Mutations in an antibody Fv directed at a YlxR domain-containing protein from Micrococcales

Target, the YlxR domain-containing protein: MDGGDLRAGPVRTCVGCRRRDSQHLLVRVVRSSASSSRLQVDVRHHLPGRGAWLHPEPQCLHRALSRRAFDRAFRAPVDATDVESWIAQHVPGQHQARDDRQPESGSEH

Starting Fv, with the heavy chain (HC) and light chain (LC) each numbered sequentially: VH: EVQLQQSGAELVKPGASVKLSCTASGFISTKDDIHWVKQRPEKGLEWIGRIGPSSGDTKYDPKFQDKATITADTSSNTAYLQLSSLTSEDTAVYYCAGSFLGIIFYWGQGTTLTVSS VL: DIQMTQSPASLSASVGETVTITCRASGNVNNQLAWYQQKQGKSPQLLVYNARYLADGVPSRFSGSGSGTQYSLKINSLQPEDFGSYYCQHQYQVPLTFGGGTKLEIK

Computed backbone of the complex, before any changes:
């Protein structure tokens, strides 16, 4: 469900596009633990600690990475690899076009 | 905001080679791929191939496999398209484009290549 | 290789009309299909990705639909700035081929 049913609840700013939106249209991103540089998606909005909010869309994620928005939000260098994987797996229609019928690319020169 | 800046127009003779460049300004993810696309007025857009700049992985349309070589230099955020044995059929505008998660989000301004005696 | 057959090749329409452009793939592309707009003298710009998702900044009068081998781009309430060429591209498997394009002219 794309979340058009209710507007009740908090409004958050997406760190990617910087637009405000209803919290239910965003995902919360947190550190995996207080001392970890790894980030994870907090689907239930229950995990402790500082959170950043993101539209679960490839373009908002790309902007957040390009602007180093997570580093700024968490006040430290952070690793968004698990967030990238989550977006790739959980947004409908998101498949990498890496399949090919040619020999593997490492055979060049 | 990522922008792709392509090298200037080229006028070359048949049989020569040319190397076109595409430089990203601003920070790009190591997960971005750079694609090359050919456009002739009557032929529309043709996908040539792509490179993952960090991995060095390349993929080509088979019809360009013997014509085009795509390389990248991560230290300068630049991708290159080398075209060999040029003929009049290679006269076109060449675009580079950047993708993330398999989606092409941003394009360079295009480089016009003219192959003429 | 998957080939994209795009139709119509050209289309004339008036401001305010609704137009539809179609692409047929020679094999299933699993909704990994993009639509681009190219105005004369400019680079292509992404309109729709993964068949139906609008890129940032694209007006809501644009919409994509379809699945499998058949896909459509619809433009409701056509505006003067919508003229130009439109291309589909599948991104399912190499080579990532484009449709032949549709030139949209405003009457």
């Amino acid at each position: 469900m794309d979340g058009g049913d209710l507007r009740a609840g908090p409004v958050r700013t997406c760190v990617g596009c910087r637009r405000r939106d209803s919290q239910h249209l965003l995902v919360r991103v947190v550190r995996s633990s207080a001392s970890s540089s790894r980030l994870q998606v907090d689907v239930r909005h229950h995990l402790p600690g500082r959170g950043a909010w993101l539209h679960p869309e490839p373009q908002c994620l790309h902007r957040a990475l390009s602007r180093r928005a997570f580093d700024r939000a968490f006040r430290a260098p952070v690793d968004a690899t698990d967030v990238e994987s989550w977006i790739a797996q959980h947004v409908p229609g998101q498949h990498q076009a890496r399949d090919d019928r040619q020999p593997e690319s490492g055979s060049e020169h | 905001e990522v922008q792709l800046q392509q090298s200037g127009a080229e006028l070359v003779k048949p049989g020569a080679s040319v190397k076109l460049s595409c430089t990203a300004s601003g920070f790009i993810s190591t997960k971005d791929d750079i694609h090359w696309v050919k456009q002739r007025p009557e032929k529309g857009l043709e996908w040539i191939g792509r490179i993952g700049p960090s991995s060095g992985d390349t993929k080509y349309d088979p019809k360009f496999q013997d014509k085009a070589t795509i390389t990248a230099d991560t230290s300068s955020n630049t991708a290159y398209l080398q075209l060999s044995s040029l003929t009049s059929e290679d006269t076109a505008v060449y675009y580079c484009a950047g993708s993330f998660l398999g989606i092409i989000f941003y394009w360079g301004q295009g480089t016009t290549l003219t192959v003429s005696s | 290789d998957i080939q994209m057959t795009q139709s119509p090749a050209s289309l004339s329409a008036s401001v305010g009309e609704t137009v539809t452009i179609t692409c047929r793939a020679s094999g299933n592309v699993n909704n990994q299909l993009a639509w681009y707009q190219q105005k004369q003298g400019k680079s292509p710009q992404l309109l729709v990705y993964n068949a139906r998702y609008l890129a940032d900044g694209v007006p809501s009068r644009f919409s994509g639909s379809g699945s499998g081998t058949q896909y459509s781009l619809k433009i409701n309430s056509l505006q003067p700035e919508d003229f130009g060429s439109y291309y589909c591209q599948h991104q399912y498997q190499v080579p990532l081929t484009f449709g032949g394009g549709t030139k949209l002219e405003i009457k």

All structures and effects on binding reported here are computed predictions, and none is measured.

Swapping in LC L54R, in CDR-L2, leaves predicted binding about level with the starting Fv, which remains the baseline. The leucine's backbone hydrogen bonds to target Q59, whereas the arginine only grazes that residue. LC Q32 gains a contact with target G93, which may offset the loss.

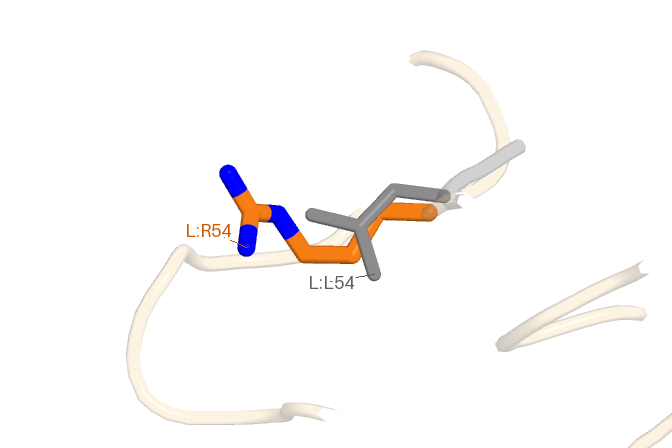
LC L54R, with no target residue near enough to draw; close-ups show old side chains in gray, new ones in orange and target residues in blue. Only one of the repeated predictions is pictured each time, with dashes for its possible hydrogen bonds; the discussion ignores those that don't recur across predictions.

The predicted effect of HC L101E and G102H with LC Y49H and L96M is strongly detrimental. In the baseline, HC L101 and LC Y49 rest against target P58, and the tyrosine also hydrogen bonds to target Q59; the other two residues make only marginal contact. The mutant cannot be placed reliably on the target. A charge beside the nonpolar proline and a bulky replacement for the CDR-H3 glycine are both plausible causes.

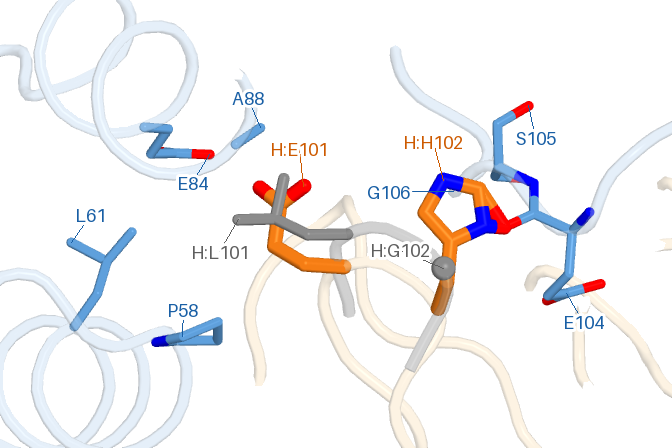
HC L101E and G102H, with target residues including P58, L61, E84 and A88.

With HC D33R, in CDR-H1, the Fv is predicted to bind more avidly, and this design becomes the baseline. The aspartate has no stable partner, while the arginine forms a salt bridge with target D100. A long, positive side chain probably suits the acidic D99 and D100 of the target's C-terminal loop better than a short, negative one. The pose also shifts: HC V2 meets target H62, HC S29 hydrogen bonds to target E84, and LC Q32 leaves target H95.

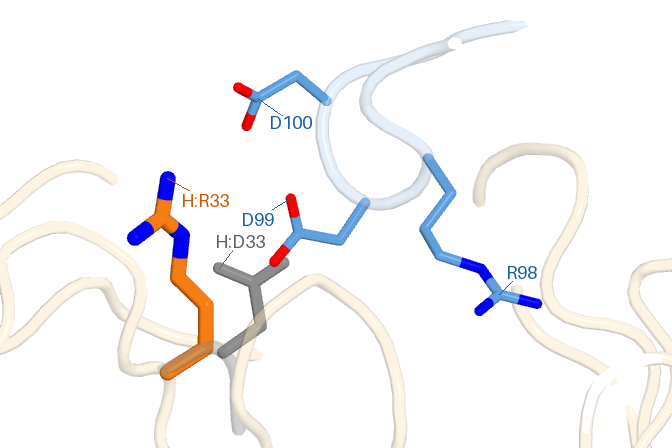
HC D33R, with target R98, D99 and D100.

With HC F100P and LC Q32G and N50D in place, the target is engaged far worse in the prediction than by the baseline. HC F100, in CDR-H3, lies against target P58, L61, H62 and L65. LC Q32 hydrogen bonds to target R101, and LC N50 to target R98 and the P92 backbone. No dependable pose emerges for the mutant. Losing the aromatic ring from a largely nonpolar patch is a likely cost, but it cannot be separated from the LC changes.

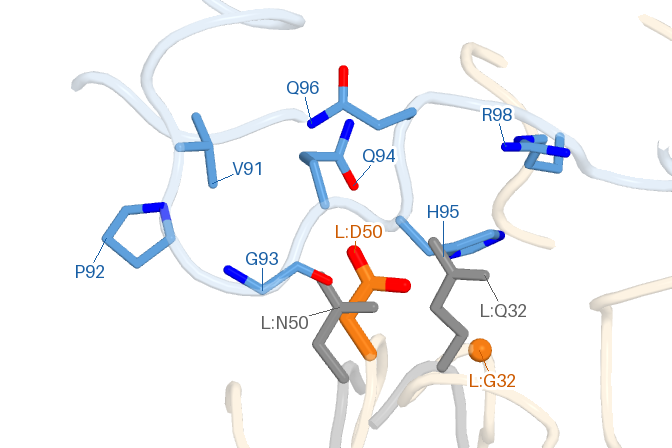
LC N50D and Q32G, with target residues including P92, G93 and R98.

When HC F27G, K59S and I103Y and LC Y49V are included, the Fv is expected to underperform the baseline by a wide margin. HC position 103 trades packing against target P58 for a hydrogen bond and packing with target Q94. The three shortened side chains keep no stable contacts, whereas HC K59 lies against target Q102 in the baseline and the two aromatics touch the target lightly. The pose shifts and the bond from HC S29 to target E84 disappears, so the damage may have several sources.

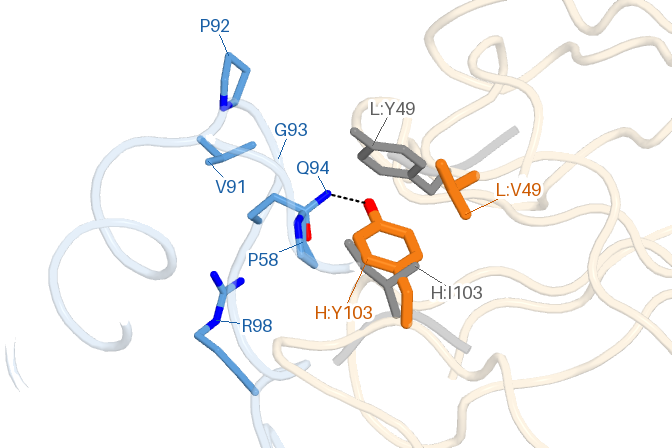
HC I103Y and LC Y49V, with target residues including P58, P92 and Q94.

Swapping in HC I103Y with LC Q32S, N50V and Q91D yields a weaker predicted binder. The tyrosine again gives up target P58, this time hydrogen bonding to target R101 in a shifted pose. LC S32 bonds to the backbone of target G93 instead of to R101. LC V50 still touches target P92, but neither it nor LC D91 retains a hydrogen bond to target R98. These losses apparently outweigh new CDR-H1 contacts with target E84, P103 and E104.

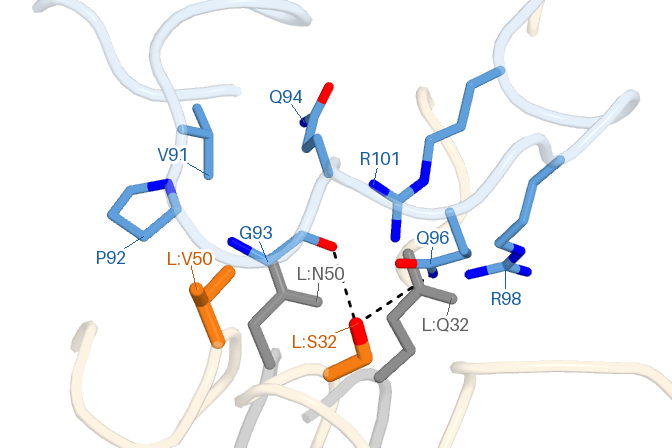
LC N50V and Q32S, with target residues including P92, G93, R98 and R101.

The effect of HC L101Y alone on modelled binding is detrimental. The leucine sits against target P58, I87 and A88, while the tyrosine keeps only A88 and adds a hydrogen bond to target E84. The polar bond does not seem to repay the lost aliphatic packing.

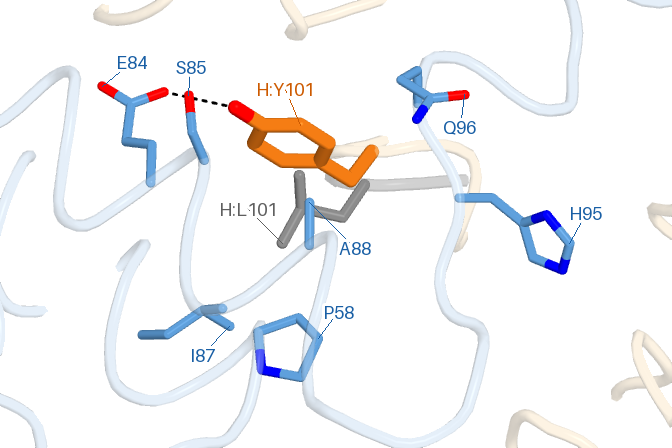
HC L101Y, with target residues including P58, E84, I87 and A88.

With HC I28S, S29R and L101I and LC Y53F, the Fv is predicted to bind less avidly. HC R29 takes over the contact with target L65 from position 28, but lacks the original serine's hydrogen bond to target E84. HC I101 retains target A88 and loses P58 and I87, suggesting that shape matters here as well as hydrophobicity. LC F53 meets target P92 just as the tyrosine does.

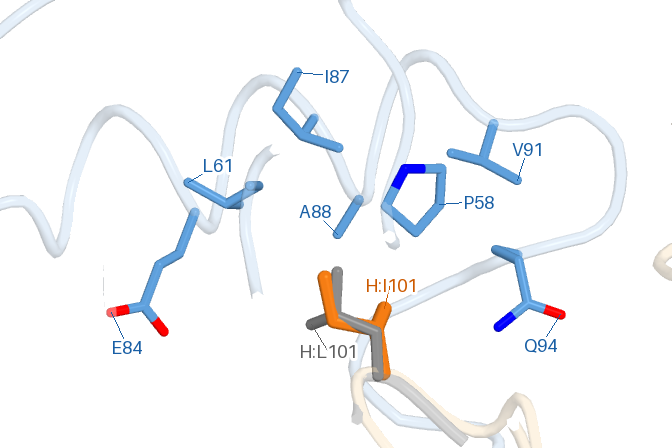
HC L101I, with target residues including P58, I87 and A88.

With HC I28T, D32L and I103T and LC Y53F in place, computed binding is far worse than for the baseline. HC T28 loses target L65, HC T103 only brushes target P58, and HC L32 lacks the aspartate's hydrogen bond to target H62. LC F53 again keeps target P92. The shifted pose adds polar contacts through HC K31 and R33, but these may be poor compensation for the packing supplied by the two isoleucines.

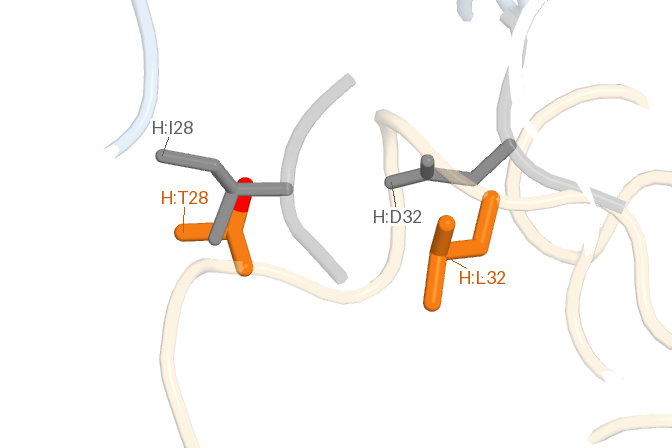
HC I28T and D32L, with the old binder laid onto the new pose and no target residue near enough to draw.

When HC T30P and K31Y and LC Y92F are included, the Fv is expected to outbind the baseline, and all three mutations are carried forward. HC T30 has no stable contact, whereas the proline lies against target P103 and makes a main-chain hydrogen bond with target E104. HC K31 scarcely reaches target E84, while the tyrosine spans target E84, A88, R101, Q102 and P103. LC position 92 moves from target R101 to R98, and the backbones of HC S54 and S55 gain bonds to target E104. A broad ring bridging the target's helix and C-terminal loop is a plausible source of the gain, although no mutation is tested alone.

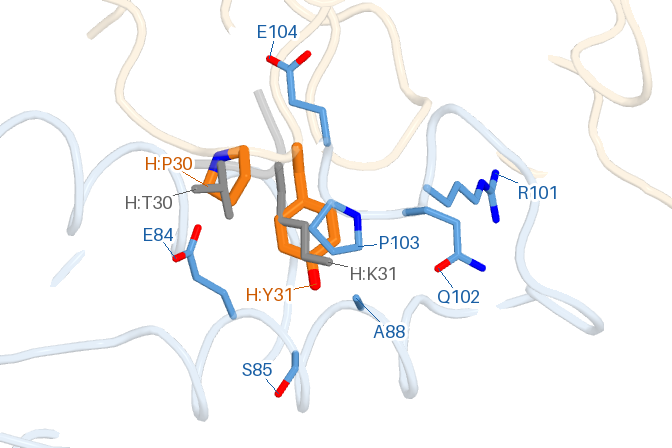
HC K31Y and T30P, with target residues including E84, A88 and R101 through E104.

Swapping in HC S54I, in CDR-H2, leaves predicted binding much like that of the new baseline, and the mutation is not kept. Both residues touch target E104 and hydrogen bond to it through the backbone, which may explain why the side chain matters little.

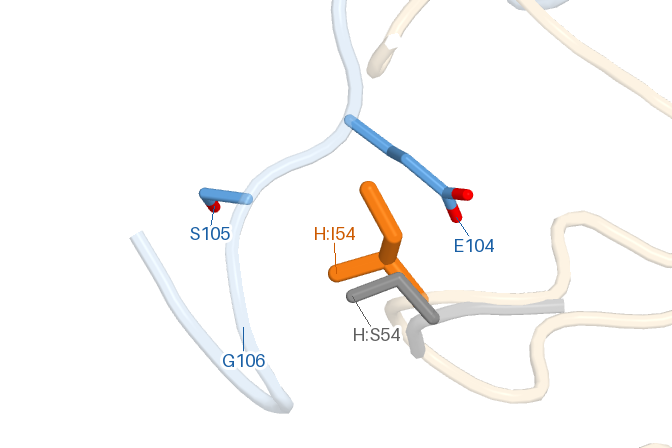
HC S54I, with target E104, S105 and G106.

The predicted effect of HC G102P is severely detrimental. The glycine forms a main-chain hydrogen bond with target D100, and the mutant has no reliable pose. Proline lacks an amide hydrogen and restricts backbone angles, so it may break this pairing or distort CDR-H3.

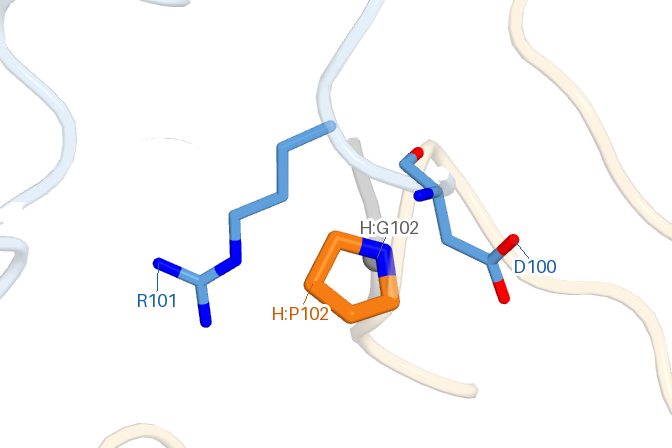
HC G102P laid onto the earlier design's pose, with target D100 and R101.

With HC F100S, L101S and Y106G, the Fv is predicted to bind far less avidly. Together, the original CDR-H3 residues cover target P58, L61, H62 and A88, and HC Y106 also hydrogen bonds to target H62. The mutant's position on the target is uncertain. Serine and glycine probably offer too little nonpolar surface for this face.

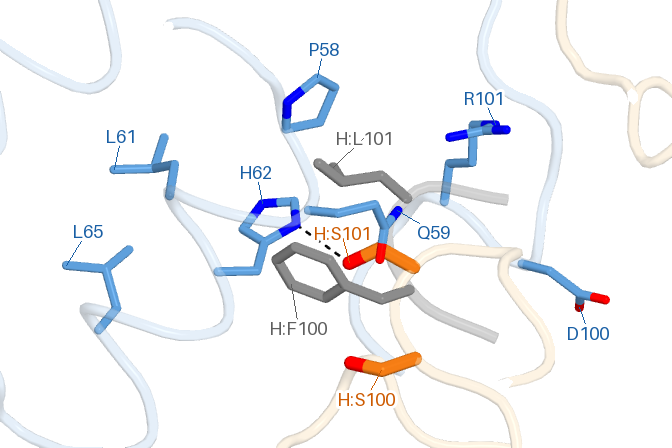
HC L101S and F100S, with target residues including P58, L61, H62 and L65.

With HC D32S, S54I and D57N and LC A55I in place, the target is engaged better in the prediction, and this design becomes the baseline. LC I55 rests against target Q59, which the alanine hardly reaches. HC S32 gives up the hydrogen bond to target H62, HC I54 keeps the contacts with target E104, and HC position 57 has no stable partner before or after. Packing also rearranges: HC F27 gains target L65 and S66 and HC F105 gains target H62, while HC I28 and F100 lose target L65 and P58, respectively. Since HC S54I is neutral alone, the gain probably involves the other mutations, perhaps through added packing or less negative charge facing the target's acidic tail.

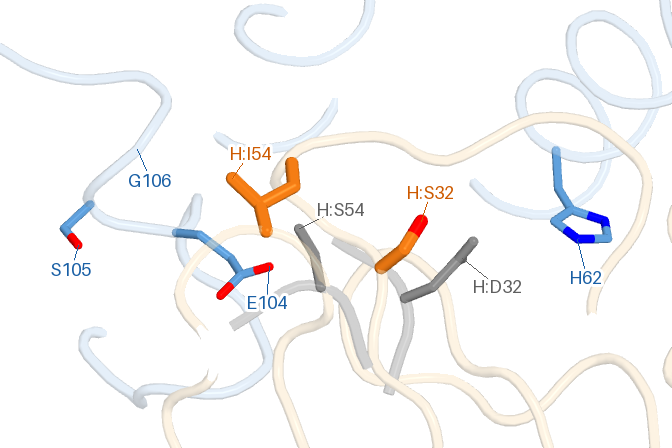
HC S54I and D32S, with target H62, E104, S105 and G106.

When HC S29H, Y31S and S55K and LC F92Q are included, the Fv is expected to underperform the baseline. HC H29 preserves a hydrogen bond to target E84, and HC K55 keeps the backbone bond to target E104 but not the side-chain one. HC S31 only skims the loop that the tyrosine covers, LC Q92 loses target R98, and the salt bridge from HC R33 to target D100 disappears. Removing the two aromatic rings may loosen the hold on this loop.

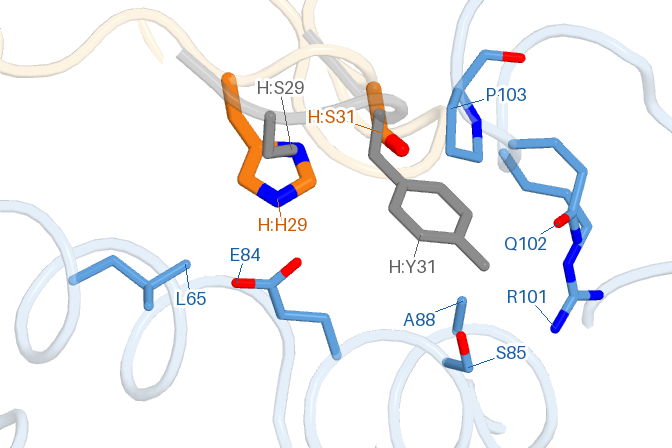
HC Y31S and S29H, with target residues including E84, A88 and R101 through P103.

Swapping in HC Y31R and S55N with LC Q32R and F92Y produces a weaker predicted binder. HC R31 touches target E84 and hydrogen bonds to S85 in the same helix, but no longer bridges to target R101 through P103. HC N55 loses target E104, and HC P30 loses target P103 and E104. LC R32 moves to target Q94 and A97, and LC Y92 adds a main-chain bond to target R98, apparently without making up for the HC losses.

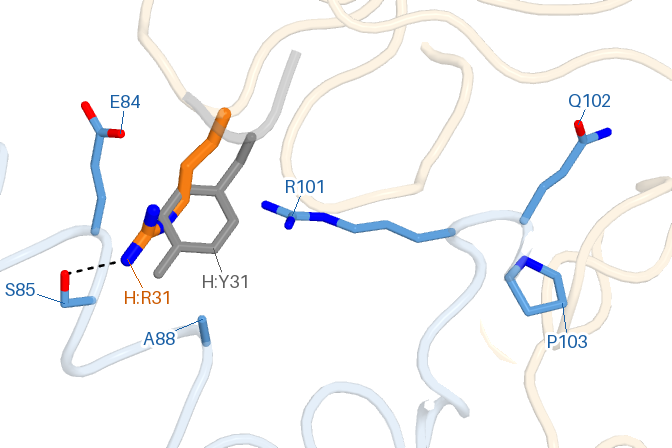
HC Y31R, with target E84, S85, A88 and R101 through P103.

The best design carries HC T30P, K31Y, D32S, D33R, S54I and D57N with LC A55I and Y92F. It is predicted to bind far better than the starting Fv, and its interface is modelled with confidence.

Its sequence is: VH: EVQLQQSGAELVKPGASVKLSCTASGFISPYSRIHWVKQRPEKGLEWIGRIGPISGNTKYDPKFQDKATITADTSSNTAYLQLSSLTSEDTAVYYCAGSFLGIIFYWGQGTTLTVSS VL: DIQMTQSPASLSASVGETVTITCRASGNVNNQLAWYQQKQGKSPQLLVYNARYLIDGVPSRFSGSGSGTQYSLKINSLQPEDFGSYYCQHQFQVPLTFGGGTKLEIK

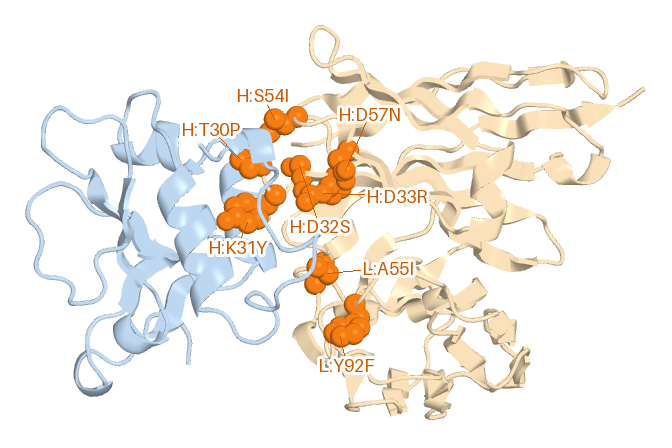
The final complex, with the target in pale blue, the Fv in pale orange and side chains that differ from the start as orange spheres.

The predictions favor a binder that covers the target's helical face from P58 to L65 while also holding its C-terminal loop. On the helical face they favor large nonpolar or aromatic side chains, namely HC F27, F100, L101, I103, F105 and Y106, with LC Y49 and I55 beside target Q59. Along the loop they favor arginine at HC 33 opposite target D100, the only gain traced to a single mutation, and glycine at HC 102 for main-chain pairing. Combined mutations also support proline at HC 30, an aromatic ring at HC 31 between helix and loop, and serine at HC 55 to hydrogen bond with target E104. HC 54 and LC 54, whose hydrogen bonds come from the backbone, tolerate the replacements tried.

The clearest changes to avoid are proline at HC 102 and tyrosine at HC 101. Designs that make the CDR-H3 hydrophobic residues small or polar, or that replace HC Y31 with serine or arginine, also have weaker predicted binding, and new polar contacts repeatedly fail to rescue designs that give up this packing.